The target is small ribosomal subunit protein uS8 from Lawsonia intracellularis.

Target sequence: MMTDPISDMLTRIRNAQLALHKDVAIPYSKIKYSIANILKEEGYINELTLNNGTITLYFKYYKGKAAIEGLRRISKSGRRVYVSTHDIPSVQNGLGICILSTSIGVIGCNKARCSKVGGELLCEVW

Starting nanobody, numbered sequentially along the chain: DVQLQESGGGLVQAGGSLRLSCAASGSVSDIDVMGWWRQAPGKEREFVARILKSGTISLADSVKGRFTISIDSAENTLALQMNRLKPEDTAVYYCFARIFLKYWGQGTQVTVSS

All structures and outcomes here are model predictions, not experimental results.

## Mutant 1: positions 57 and 102

The mutant carrying p.Ile57Thr and p.Lys102Arg behaves as an improved binder in the prediction, and both changes are kept. Position 57 in CDR2 makes no lasting contact before or after. In CDR3, Arg102 preserves lysine's salt bridge to target Glu69 and also rests against target Leu95. Its broad guanidinium group may explain the gain, though neither change is tested alone.

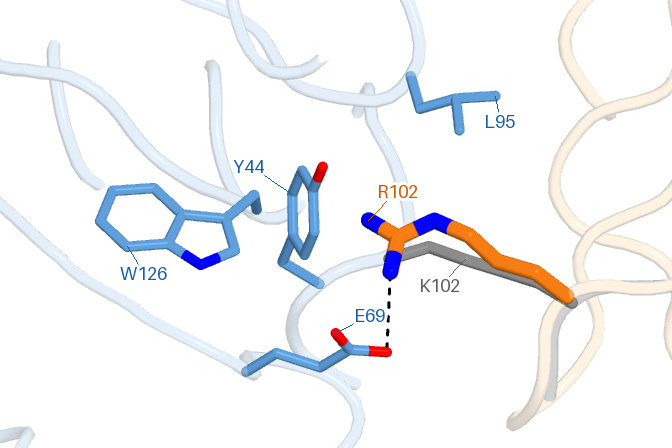
Close-up of p.Lys102Arg with target Tyr44, Glu69, Leu95 and Trp126, showing the old side chain in gray, the new in orange and the target in blue. The close-ups each come from a single predicted structure, whose polar contacts are dashed; a bond that most other predictions lack is treated as absent in the text.

## Mutant 2: position 100

Against the best design so far, p.Phe100Tyr raises predicted affinity and is carried forward. This CDR3 ring stays against target loop residues Lys60 and Tyr62 but loses contact with Tyr61. The contacts do not explain the gain; perhaps a hydroxyl suits these polar neighbours.

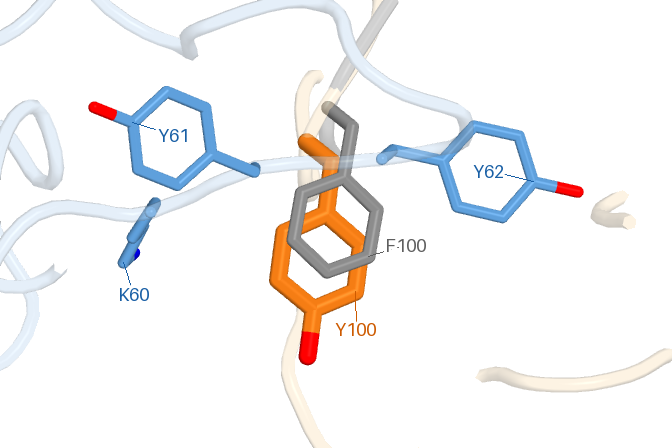
p.Phe100Tyr with target Lys60, Tyr61 and Tyr62.

## Mutant 3: positions 101 and 102

Predicted binding after p.Leu101Ile and p.Arg102Ile is sharply reduced. The model no longer places the nanobody reliably. Leu101 previously lay against target Tyr62, and Arg102 against Glu69 and Leu95. Isoleucine cannot form the Glu69 salt bridge, a plausible but unisolated cause.

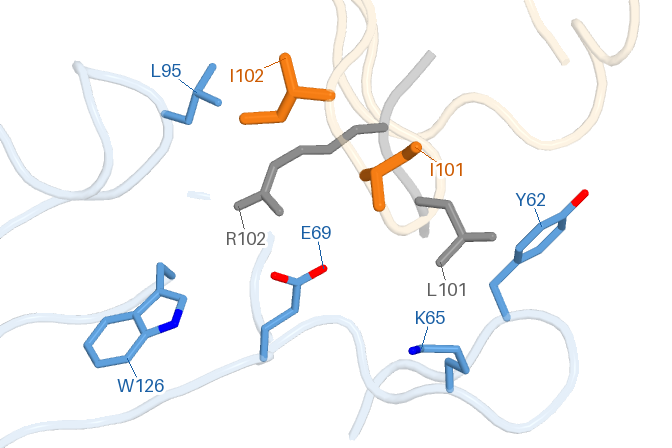
p.Leu101Ile and p.Arg102Ile with target Tyr62, Lys65, Glu69 and Leu95.

## Mutant 4: positions 98 and 101

The computed verdict on p.Arg98Lys with p.Leu101Met is strongly detrimental. No dependable binding mode emerges. Arg98 in CDR3 normally hydrogen-bonds to the backbone of target Glu42 and leans on Tyr44. Lysine keeps the charge but lacks the flat, hydrogen-bonding guanidinium, which may matter here. Flexible methionine beside target Tyr62 could also contribute.

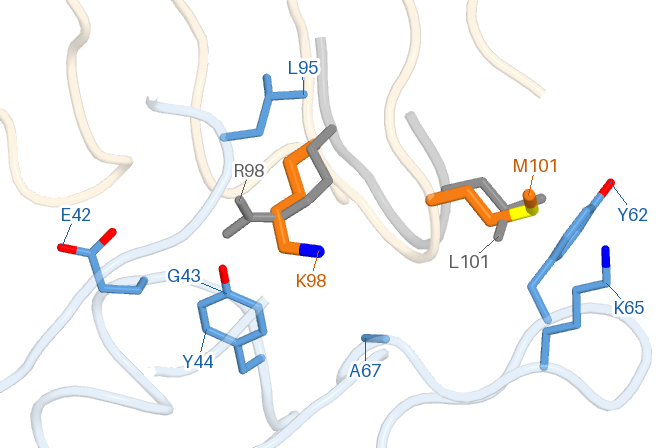
p.Arg98Lys and p.Leu101Met with target Glu42, Tyr44 and Tyr62.

## Mutant 5: position 50

The p.Arg50Glu mutant is modelled as a severely compromised binder. Its placement on the target becomes uncertain. Arg50 in CDR2 forms a salt bridge with Glu42 on a target helix, and reversing the charge probably replaces attraction with repulsion.

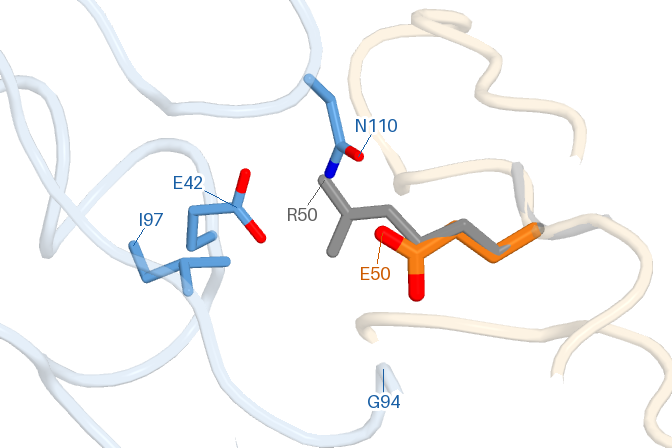
p.Arg50Glu laid onto the earlier design's pose, with target Glu42, Gly94, Ile97 and Asn110.

## Mutant 6: position 58

Relative to the best design so far, p.Ser58Glu lowers predicted affinity. This CDR2 position keeps its contact with target Asn110 and gains a salt bridge to target Arg113, so the contacts do not account for the loss. An exposed ion pair may not repay the cost of immobilising and desolvating a long side chain.

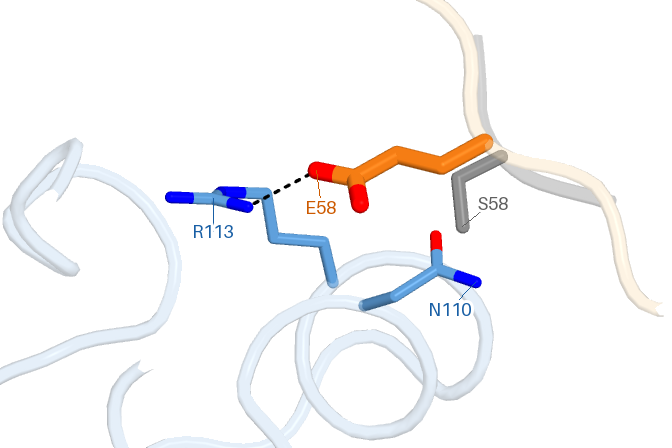
p.Ser58Glu with target Asn110 and Arg113.

## Mutant 7: positions 101 and 102

After p.Leu101Tyr and p.Arg102Lys, expected binding is much reduced. Tyr101 touches target Lys65 as well as Tyr62, while Lys102 holds the Glu69 salt bridge but gives up Leu95. Either the bulky ring or the lost packing could be responsible.

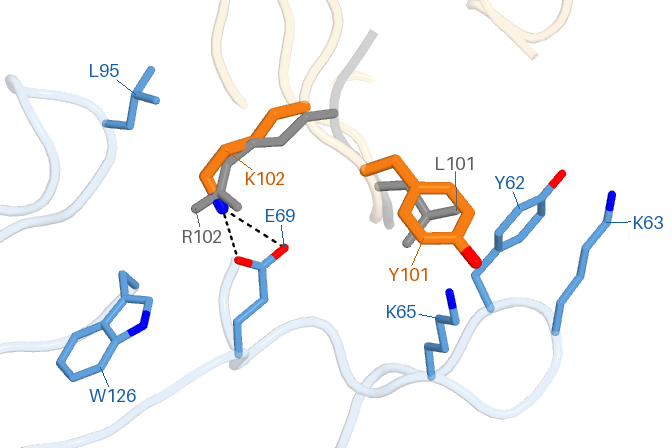
p.Leu101Tyr and p.Arg102Lys with target Tyr62, Lys65, Glu69 and Leu95.

## Mutant 8: positions 58 and 100

For p.Ser58Tyr with p.Tyr100Phe, the predicted verdict is highly detrimental. Tyr58 extends from target Asn110 to Lys111 and Cys114, and binder Lys64 gains a hydrogen bond to the Cys114 backbone. Phe100 still meets target Lys60 and Tyr62. Undoing mutant 2 probably explains part of the drop, which the added contacts do not prevent.

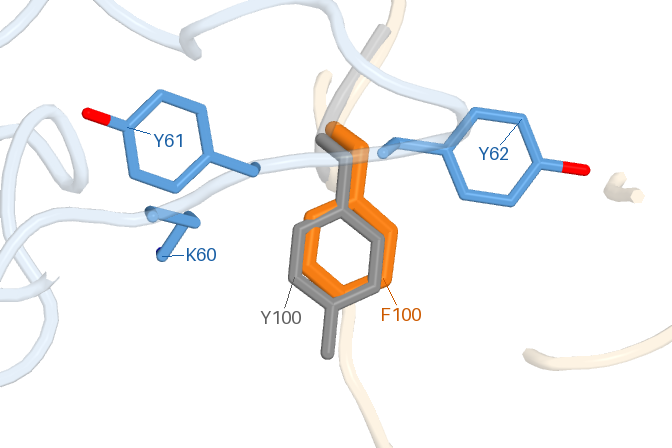
p.Tyr100Phe with target Lys60, Tyr61 and Tyr62.

## Mutant 9: position 50

The p.Arg50Gly mutant behaves as a badly compromised binder in the model. The complex has no well-defined arrangement. Glycine removes the salt bridge to target Glu42 without introducing repulsion, suggesting that the arginine itself is needed.

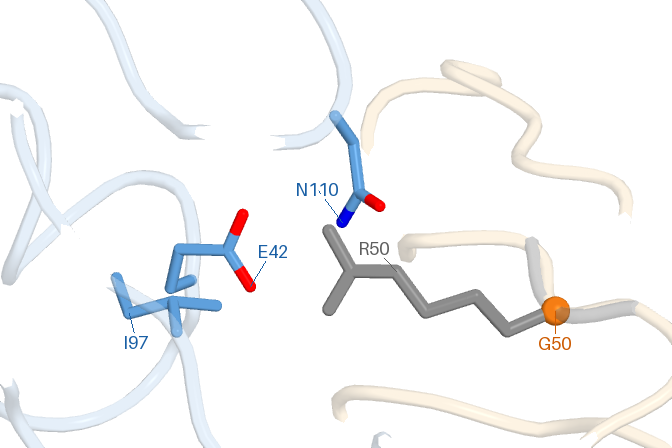
p.Arg50Gly laid onto the earlier design's pose, with target Glu42, Ile97 and Asn110.

## Mutant 10: positions 28 and 58

Compared with the best design so far, p.Val28Ile with p.Ser58Asp raises predicted affinity, and both are retained. Position 28 in CDR1 has no persistent target contact with either residue, and Asp58 touches target Asn110 as serine did. Binder Leu52 loses contact with target Glu42, and binder Arg102 with target Leu95. The contacts leave the gain unexplained, although a short acid may suit this lysine- and arginine-bearing stretch of the target.

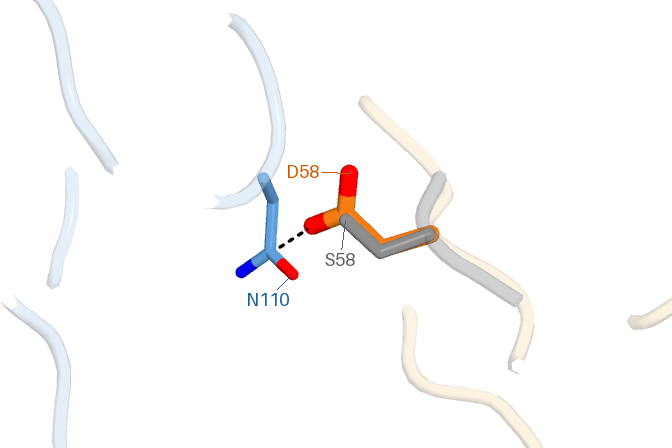
p.Ser58Asp with target Asn110.

## Mutant 11: positions 58 and 102

Modelled binding after p.Asp58Tyr and p.Arg102Lys is reduced. Tyr58 adds target Cys114 to its Asn110 contact, and Lys102 maintains the salt bridge to target Glu69. Each change has appeared in an earlier unfavourable pair, but their effects cannot be separated.

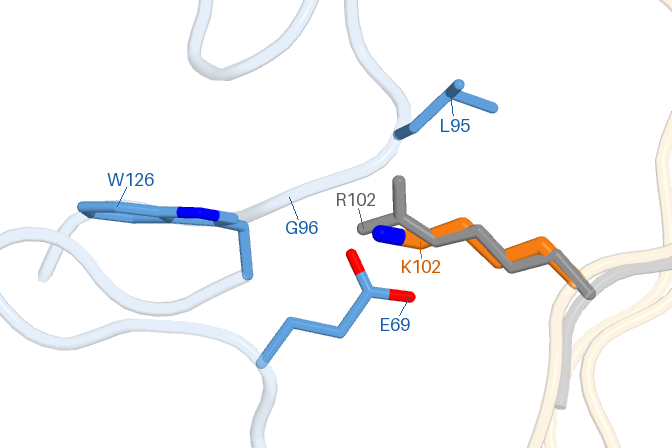
p.Arg102Lys with target Glu69, Leu95, Gly96 and Trp126.

## Mutant 12: position 101

The computed verdict on p.Leu101Thr is inconsequential, so leucine stays. Leu101 at this stage rests on target Tyr62 and Lys65, whereas the smaller threonine only grazes Tyr62. This packing therefore seems to contribute little.

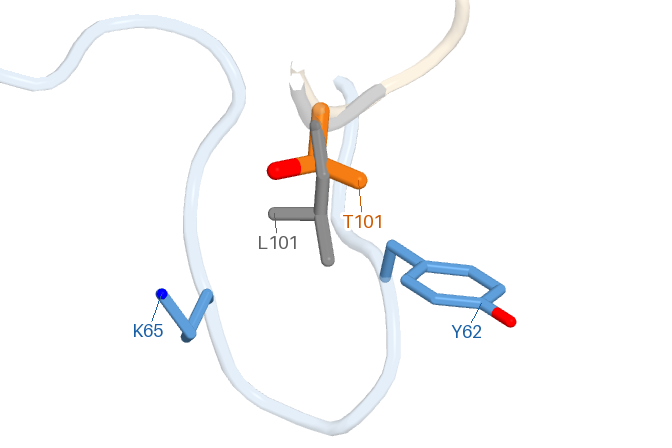
p.Leu101Thr with target Tyr62 and Lys65.

## Mutant 13: position 100

The p.Tyr100Arg mutant is predicted to be a seriously compromised binder. In the best design so far, Tyr100 lies along target Lys60, Tyr61 and Tyr62. Arginine loses Tyr61, and binder Leu52 leaves target Glu41. Trading an aromatic ring for a positive charge beside target Lys60 is the likely problem.

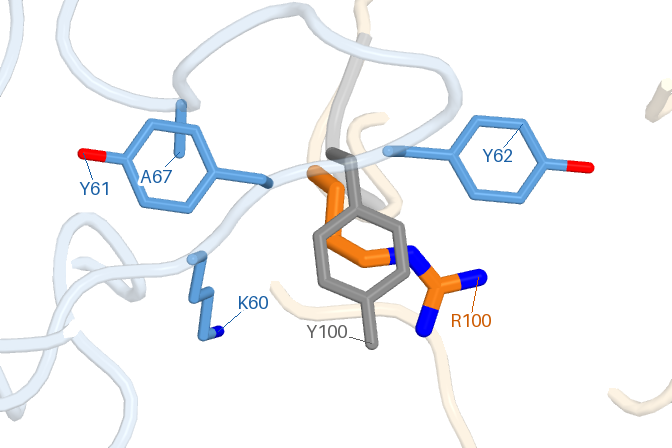
p.Tyr100Arg with target Lys60, Tyr61 and Tyr62.

## Mutant 14: positions 100 and 101

Taking the best design so far as the baseline, p.Tyr100Lys with p.Leu101Phe greatly lowers expected affinity. Lys100 keeps target Lys60 and Tyr62 but loses Tyr61. Phe101 matches leucine's contacts with target Tyr62 and Lys65, and binder Arg102 regains target Leu95. The resemblance to mutant 13 points to the charge at 100, without clearing phenylalanine.

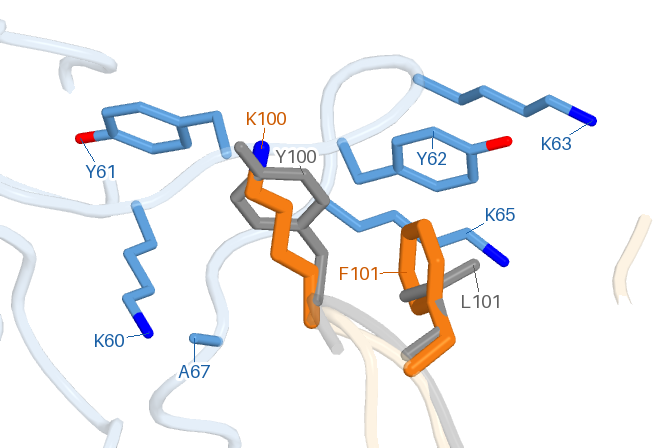
p.Tyr100Lys and p.Leu101Phe with target Lys60, Tyr61, Tyr62 and Lys65.

## Mutant 15: positions 50 and 58

Predicted binding after p.Arg50Lys and p.Asp58Glu is greatly reduced. Lys50 hydrogen-bonds to the backbone of target Gly94 instead of pairing with Glu42. Glu58 keeps target Asn110 and again reaches Arg113, while binder Arg45 gains a backbone hydrogen bond to target Asn93. These additions apparently cannot replace the Glu42 salt bridge, though glutamate at 58 may carry its own cost.

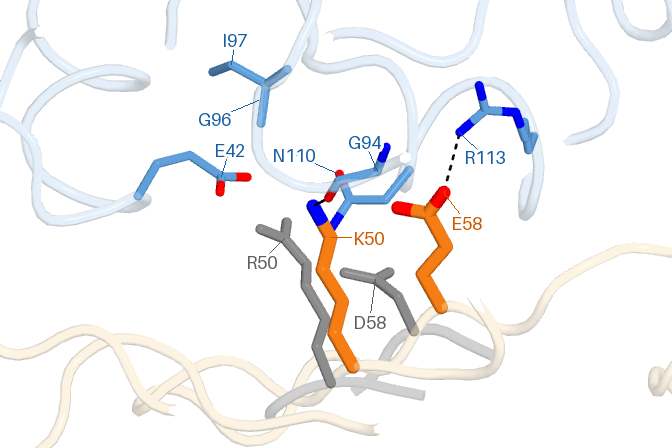
p.Arg50Lys and p.Asp58Glu with target Glu42, Gly94, Asn110 and Arg113.

## Mutant 16: positions 99 and 101

The modelled verdict on p.Ile99Phe with p.Leu101Ile is beneficial, and both are carried forward. Phe99 in CDR3 gives up isoleucine's faint contacts with target Gly43 and Lys60. Ile101 retains target Tyr62 and Lys65, and binder Arg102 recovers target Leu95. The pair may shape CDR3 more favourably, though neither can be credited alone. Since Ile101 is accepted here, p.Arg102Ile becomes the likelier cause of the loss in mutant 3.

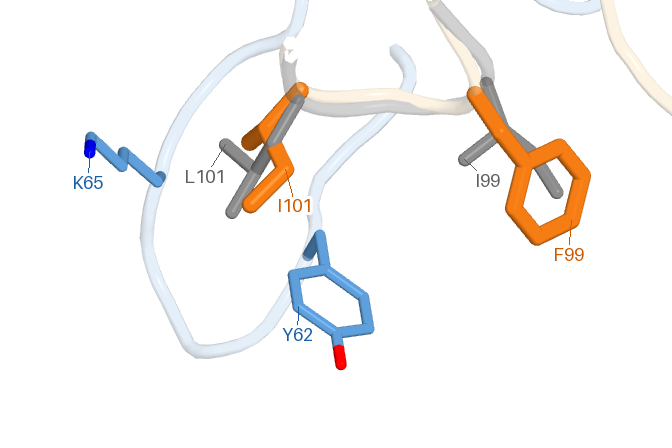
p.Ile99Phe and p.Leu101Ile with target Tyr62 and Lys65.

## Mutant 17: positions 98 and 100

The mutant with p.Arg98Thr and p.Tyr100Asn is computed to be a severely compromised binder. The model cannot settle on a docking arrangement. Threonine is probably too short to reproduce Arg98's contacts with the target's Glu42 backbone and Tyr44, and asparagine offers no ring to lay along target Lys60, Tyr61 and Tyr62. Either loss might suffice.

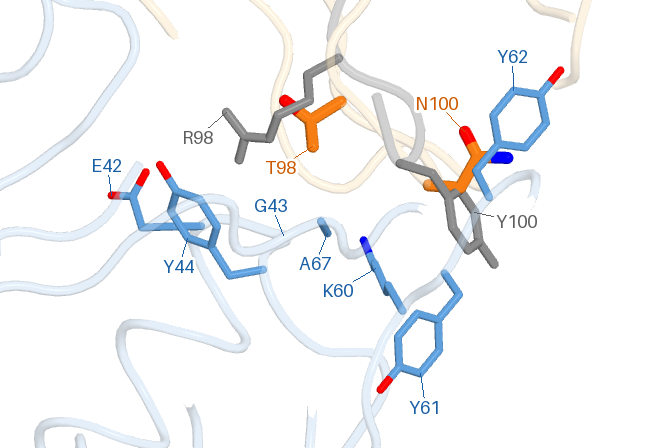
p.Arg98Thr and p.Tyr100Asn with target Glu42, Tyr44, Lys60, Tyr61 and Tyr62.

## Mutant 18: positions 32 and 100

Against the best design so far, p.Asp32Trp with p.Tyr100Arg sharply lowers predicted affinity. Trp32 in CDR1 touches target Gly43 and Lys60 but loses aspartate's salt bridge to that lysine. Arg100 retains only target Tyr62. Because arginine at 100 is already damaging alone, the cost of tryptophan remains unknown.

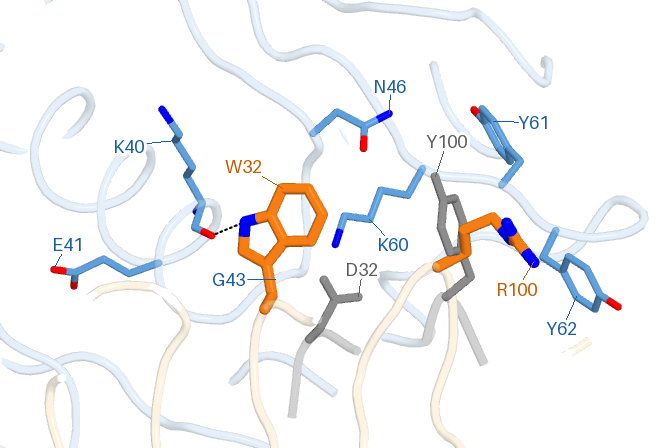
p.Asp32Trp and p.Tyr100Arg with target Gly43, Lys60, Tyr61 and Tyr62.

## What the predictions favour

The best design overall is mutant 16, predicted to bind far better than the start, with a confidently modelled interface. It carries p.Val28Ile, p.Ile57Thr, p.Ser58Asp, p.Ile99Phe, p.Phe100Tyr, p.Leu101Ile and p.Lys102Arg.

Final sequence: DVQLQESGGGLVQAGGSLRLSCAASGSISDIDVMGWWRQAPGKEREFVARILKSGTTDLADSVKGRFTISIDSAENTLALQMNRLKPEDTAVYYCFARFYIRYWGQGTQVTVSS

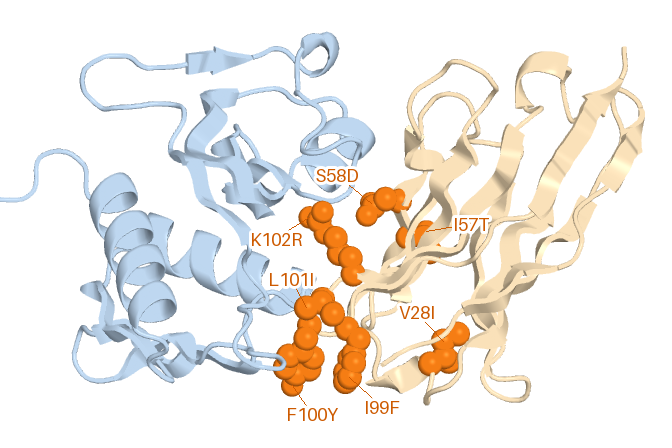
The final complex, with the target in pale blue, the binder in pale orange and side chains that differ from the start as orange spheres.

The predictions favour arginines at binder position 50, paired with target Glu42; at 98, against the Glu42 backbone and Tyr44; and at 102, spanning Glu69 and Leu95. The evidence is firmest at 50, since 98 and 102 change only alongside other positions. Binder position 100 does best with tyrosine along the target's Lys60 to Tyr62 loop. Position 101 accepts modest side chains such as isoleucine, leucine or threonine, and 58 suits a short aspartate or serine beside target Asn110.

Binder Trp37, Phe96 and Trp104 cover target Leu95, with Trp37 also hydrogen-bonding to the Asn93 backbone, and binder Asp32 pairs with target Lys60. None is varied alone, so keeping them rests on the modelled structure.

The predictions argue against a positive charge at 100, glutamate at 58 and replacing any of the three arginines, even with lysine. Aromatics at 58 or 101 appear only in unfavourable pairs and deserve caution. On this target, extra contacts alone are a poor guide to predicted affinity.